Designing a minibinder against a Weissella acetyltransferase

A tryptophan, the only one in the site, sits in a loop of our target, the [ribosomal protein bS18]-alanine N-acetyltransferase from Weissella.

Here is the target sequence: MDFTFRNETTTEELYAIAKAAYKGSPWSKQTFANDLKSKFARYMIIEADGEPIGFVGGTHLGEELEITNVAIVPGVQGQHLGERLLRQWLVGFDAGTRILLEVRQGNKRAIKLYERLGFIIYNIREDYYRDPKEDAYLMDVTLPLAAE

And here is the starting binder, 93 residues long: MSKREFRVEAGNLFIELKYVLKSEKSIDMVFLVRRKDENEWLPAKVFALRLGEDNYLIHVSRRGPEDGFIVDDRDEEILAKAAEKVIELLKKE

That tryptophan is Trp27, near the target's Ser28 and Thr31. The target's strands present hydrophobic Leu61 and acidic Glu64, Glu66 and Glu102, while another loop carries Tyr128, Tyr129 and Arg130. All structures and binding outcomes here are computational predictions, and none has been measured. Each mutant is built on the best design so far, the template, and compared with it.

What happens with L21F, in the binder's second strand? It is predicted to be severely damaging. Leu21 rests against the target's Tyr122, but the phenylalanine mutant cannot be placed reliably on the target, so its contacts are unknown. The rigid ring may not fit, though that is a guess. The template keeps leucine.

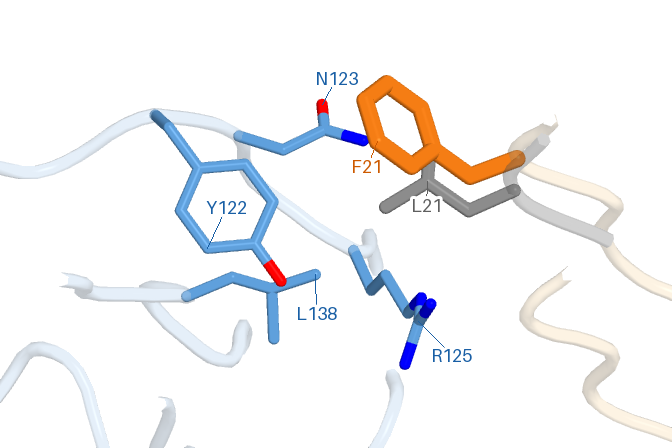
L21F is shown with target Tyr122, Asn123, Arg125 and Leu138, the old side chain in gray, the new in orange and target residues in blue. Dashes in these pictures mark polar contacts in a single prediction; the text counts only contacts that most of the models share.

How about I70E, which puts a charge in a binder loop? This is expected to enhance affinity. Ile70 only grazes the target's Gln30, Thr31 and Asn34, whereas glutamate hydrogen-bonds to Ser28 and Thr31 and lies against the latter. Those hydroxyl groups plausibly suit a carboxylate better than a hydrocarbon. Binder Lys18 also gains a hydrogen bond to the backbone of target Asp127. This mutant becomes the template.

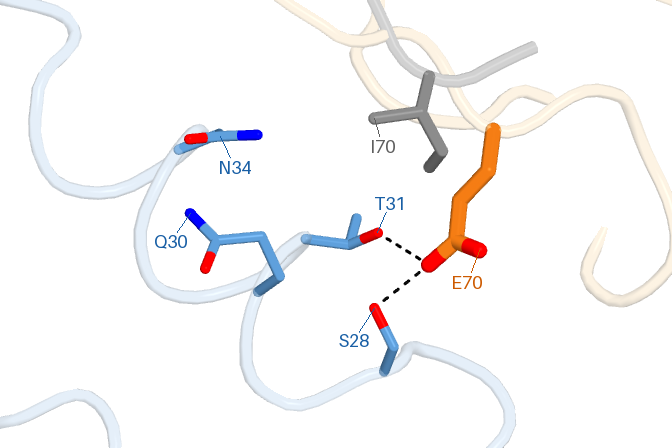
I70E is shown with target Ser28, Gln30, Thr31 and Asn34.

What does P65Y do in the same loop? It is predicted to be harmful, so proline stays. Both side chains lie against the target's Tyr128 and Tyr129, and tyrosine adds a hydrogen bond to the Tyr128 backbone. Elsewhere, however, binder Lys18, Pro43 and Lys45 lose contacts with that target loop. Perhaps the compact, rigid proline lets the surrounding surfaces meet more closely.

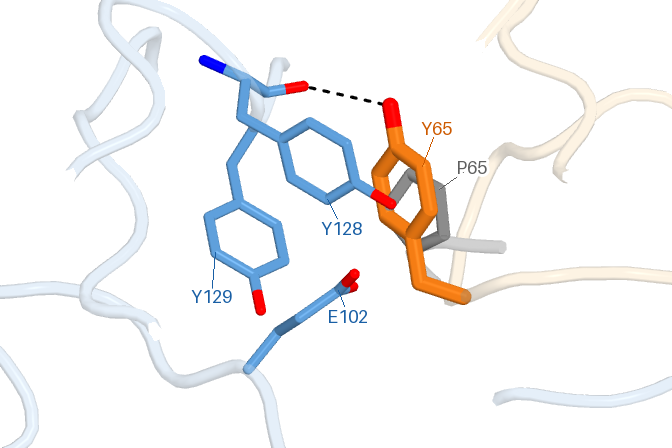
P65Y appears beside target Glu102, Tyr128 and Tyr129.

And if F47L removes a ring from the binder's fourth strand? The edit is predicted to be tolerated, with little change either way. Phe47 touches target Leu61 and Glu64, while leucine keeps only Leu61, suggesting that the hydrophobic contact is the part that matters. With no clear gain, the template retains phenylalanine.

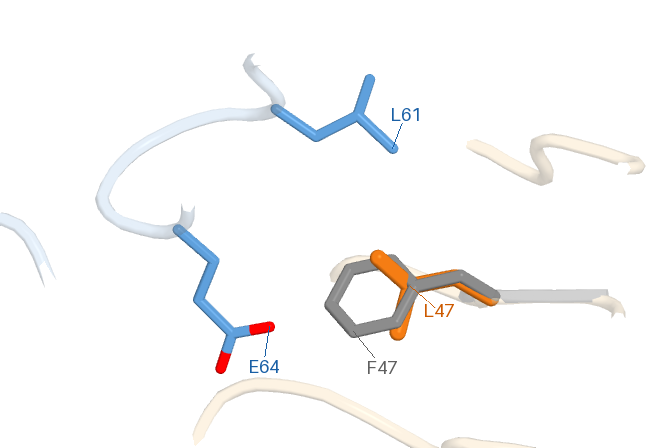
F47L appears beside target Leu61 and Glu64.

What follows from K45Q, on that same strand? It is expected to reduce affinity. Lys45 forms salt bridges with the target's Glu66 and Glu102, and neutral glutamine manages only a hydrogen bond to Glu102. The edit does remove a positive charge from beside target Arg125, but pairing with the acids seems to be worth more than that relief. Lysine stays.

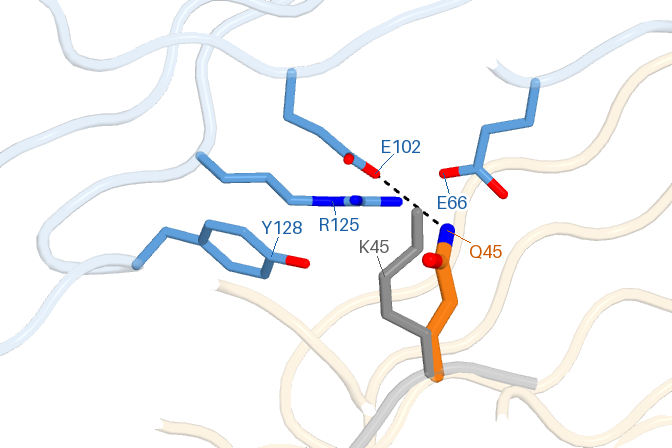
K45Q is drawn with target Glu66, Glu102, Arg125 and Tyr128.

Farther along the strand, how does L49N fare? It is predicted to be very harmful and is dropped. Like leucine, asparagine touches target Leu61, and it adds a hydrogen bond to Glu64. A small polar amide probably makes a poor cover for that hydrophobic side chain, however. Binder Pro43, Lys45 and Arg63 also lose contacts.

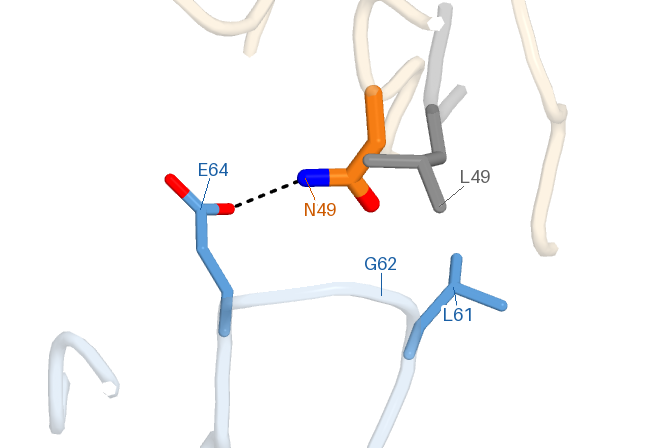
L49N is drawn with target Leu61, Gly62 and Glu64.

How does L49Y fare at the same position? It is predicted to be advantageous and joins the template. Tyrosine keeps the contact with target Leu61, extends over Gly62 and Glu64, and hydrogen-bonds to the Glu63 backbone. Taken together, the variants suggest that a polar group is welcome here provided ample nonpolar surface comes with it. Binder Ser26 gains a hydrogen bond to target Glu64, but it does so with asparagine too, so that cannot explain the difference.

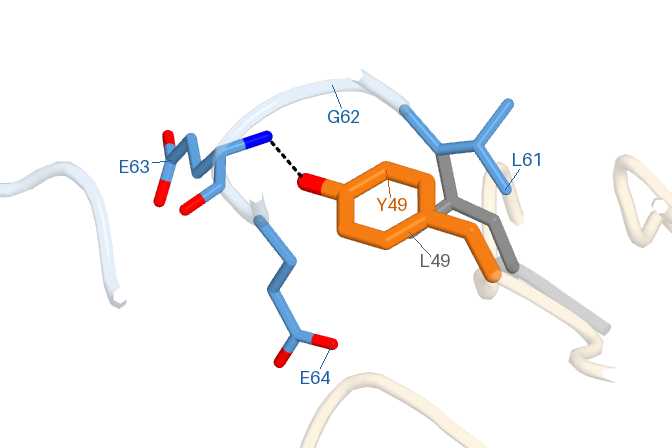
L49Y is drawn with target Leu61, Gly62, Glu63 and Glu64.

Back in the binder loop, what comes of D67I? It is expected to reduce affinity. In the current template Asp67 lies against target Arg130, whose charge suits an acid, while isoleucine finds no lasting partner. Binder Pro65 also loses its hold on target Tyr128 and Tyr129, so the aspartate may help position the loop. It is kept.

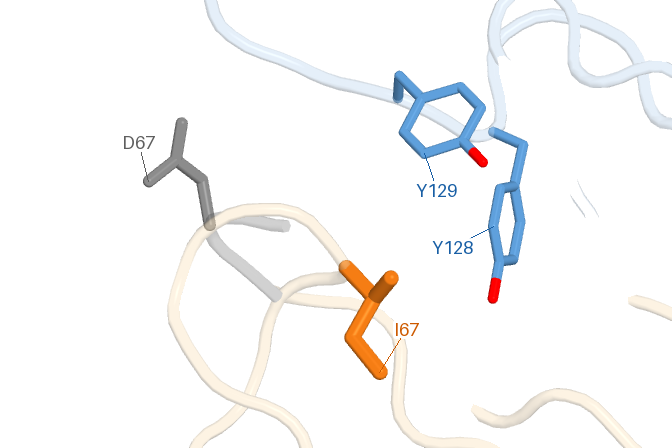
D67I is shown with target Tyr128 and Tyr129, the old binder superimposed on the new pose.

What if the loop edits E40H and E70D arrive with D73K, in the binder's helix? The combination is predicted to be damaging and is set aside. Binder Glu40 and Asp73 had salt bridges to target Arg130 and Lys37, respectively, and Glu70 had its hydrogen bonds to target Ser28 and Thr31. None of the replacements holds a stable contact. Aspartate may be too short, and histidine and lysine lack the matching charge, but we cannot apportion the blame.

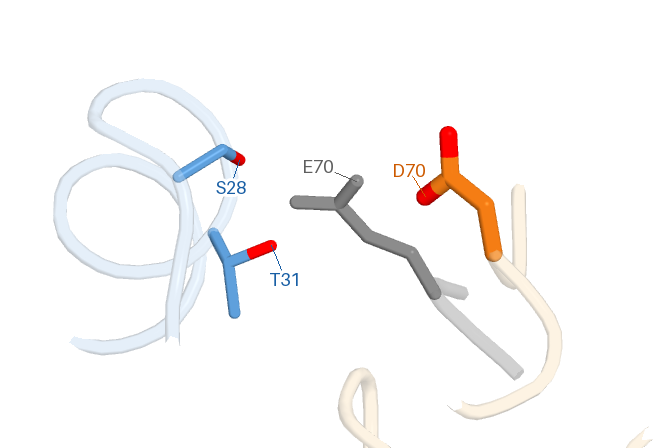
E70D is shown with target Ser28 and Thr31.

What about K18R, in the second strand, together with the loop edits S23Q and S61R? This mutant is expected to enhance affinity and becomes the template. Both serines scarcely reach the target. Now Gln23 hydrogen-bonds to target Arg98, and Arg61 forms salt bridges with target Glu66 and Glu102 while leaning on Thr68. Arg18, meanwhile, gives up lysine's bond to the backbone of target Asp127. More positive charge at the acidic patch is an appealing explanation, although no edit is tested alone.

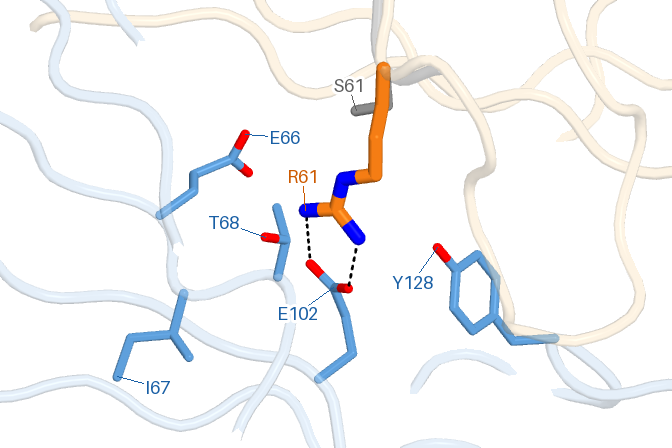
S61R appears with target Glu66, Ile67, Thr68, Glu102 and Tyr128.

Suppose R61M, R63L and E70V make the binder loop more hydrophobic: what then? The set is predicted to be harmful. Met61 touches target Thr59 but forfeits the salt bridges, and Val70 merely brushes target Thr31. Leu63 nestles among target Trp27, Thr31, Phe32, Asp35 and Thr68, yet loses Arg63's hydrogen bonds to Pro26 and Trp27. The added packing apparently fails to repay the lost polar contacts, though the individual effects remain unknown. The template stands.

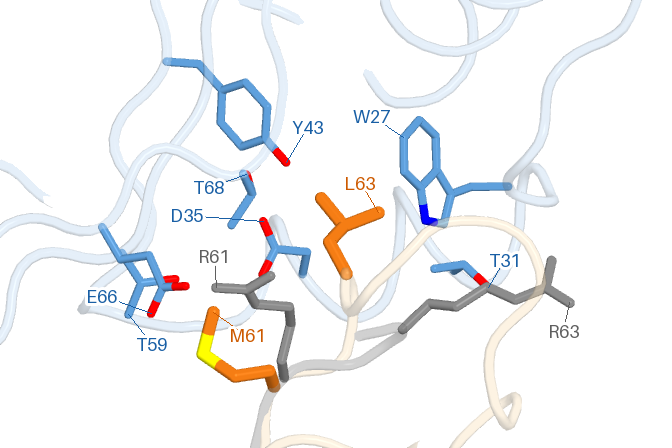
R63L and R61M appear with target residues including Trp27, Thr31, Asp35, Thr59, Glu66 and Thr68.

What does R63P do by itself? It is expected to reduce affinity sharply. Arg63 hydrogen-bonds to the backbone of target Pro26 and, through its own backbone, to Trp27. Proline still touches the tryptophan but makes neither bond. Its ring may also distort the loop and shift the binder, since binder Leu42 and Pro43 lose touch with target Arg130. Arginine stays.

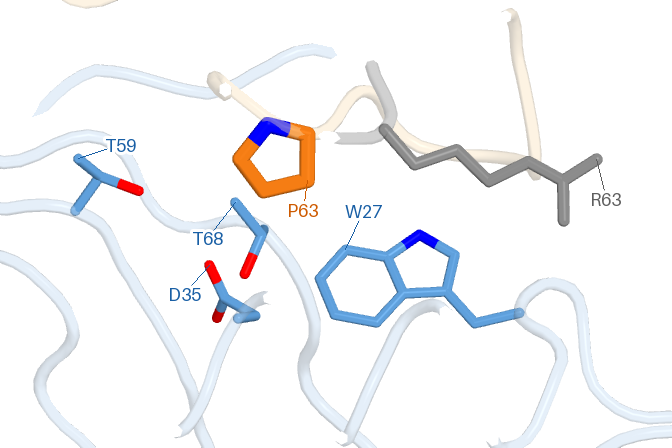
R63P is shown with target Trp27, Asp35, Thr59 and Thr68, the old binder overlaid on the new pose.

And R62P, next door? It is predicted to be damaging and is not kept. Arg62 lies against target Asn34 and Asp35, and proline against Trp27 and Asp35. Binder Phe47 and Arg61 lose some packing, and binder Asp73 loses its salt bridge to target Lys37, hinting that a backbone constraint here spreads beyond the edit.

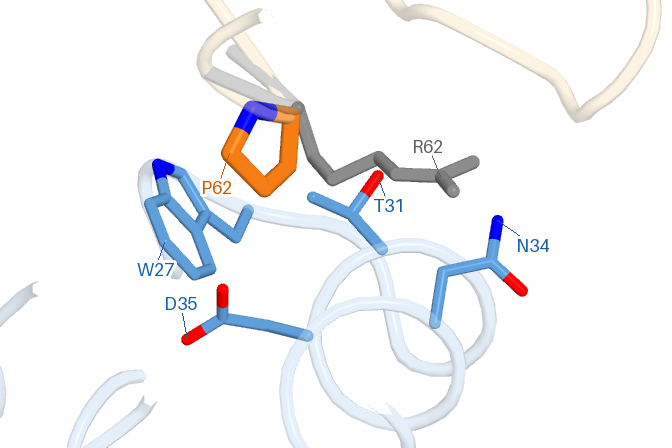
R62P is drawn with target Trp27, Thr31, Asn34 and Asp35.

What should we expect of G64P, in the same loop? It is predicted to be harmful, so glycine remains. Neither residue does more than skim the target, and the direct contacts do not explain the result. Glycine may permit a backbone shape that proline cannot adopt.

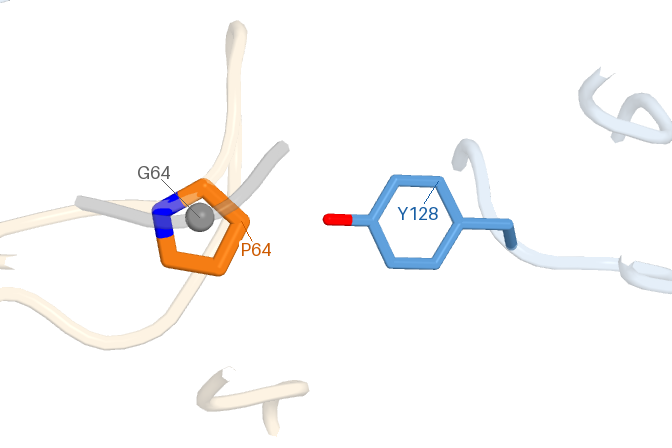
G64P is drawn with target Tyr128.

What is the effect of P43K, in the fourth strand? It is predicted to be harmless, without clear benefit. Pro43 rests on target Arg130, while lysine lies against Tyr128 and hydrogen-bonds to the Asp127 backbone. Binder Asp67 loses its bond to the backbone of target Asp131, so gains and losses may cancel. The template is unchanged.

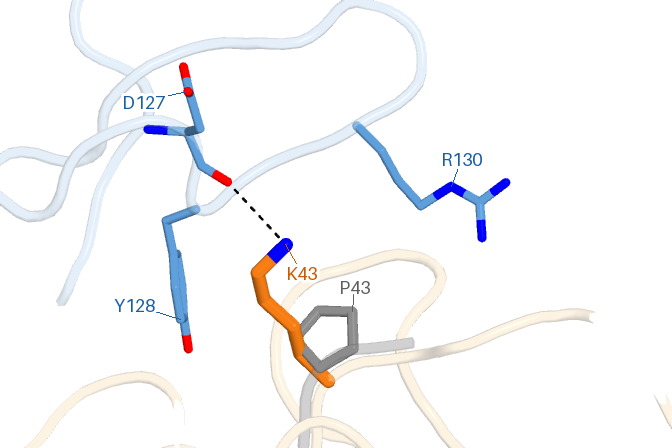
P43K appears with target Asp127, Tyr128 and Arg130.

The best design overall therefore carries I70E, L49Y, K18R, S23Q and S61R, which together are expected to enhance affinity greatly over the start.

Its sequence is: MSKREFRVEAGNLFIELRYVLKQEKSIDMVFLVRRKDENEWLPAKVFAYRLGEDNYLIHVRRRGPEDGFEVDDRDEEILAKAAEKVIELLKKE

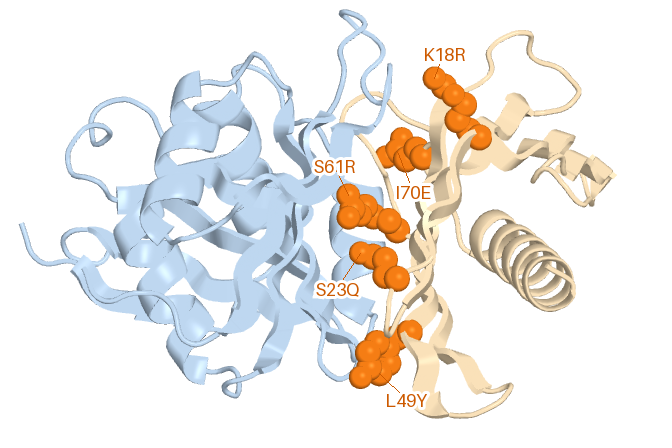
The whole final complex has the target in pale blue, the binder in pale orange and side chains that differ from the start as orange spheres.

So what does this target want from a binder? The predictions favor positive side chains facing target Glu66 and Glu102, supplied by binder Lys45 and probably Arg61. They favor nonpolar cover for target Leu61, with phenylalanine or leucine at binder position 47 and tyrosine at 49. Around target Trp27 they favor hydrogen bonding, from binder Arg63 and from a glutamate at 70 that reaches target Ser28 and Thr31. Binder Pro65 and Asp67 suit the target loop running from Tyr128 to Asp131.

The predictions argue against phenylalanine at binder position 21, a neutral amide at 45, a small polar residue at 49, proline at 62 through 64, and trading the loop's charged residues for hydrophobic ones. A new local contact is not enough on its own, so judge each edit by what the rest of the modelled interface keeps as well.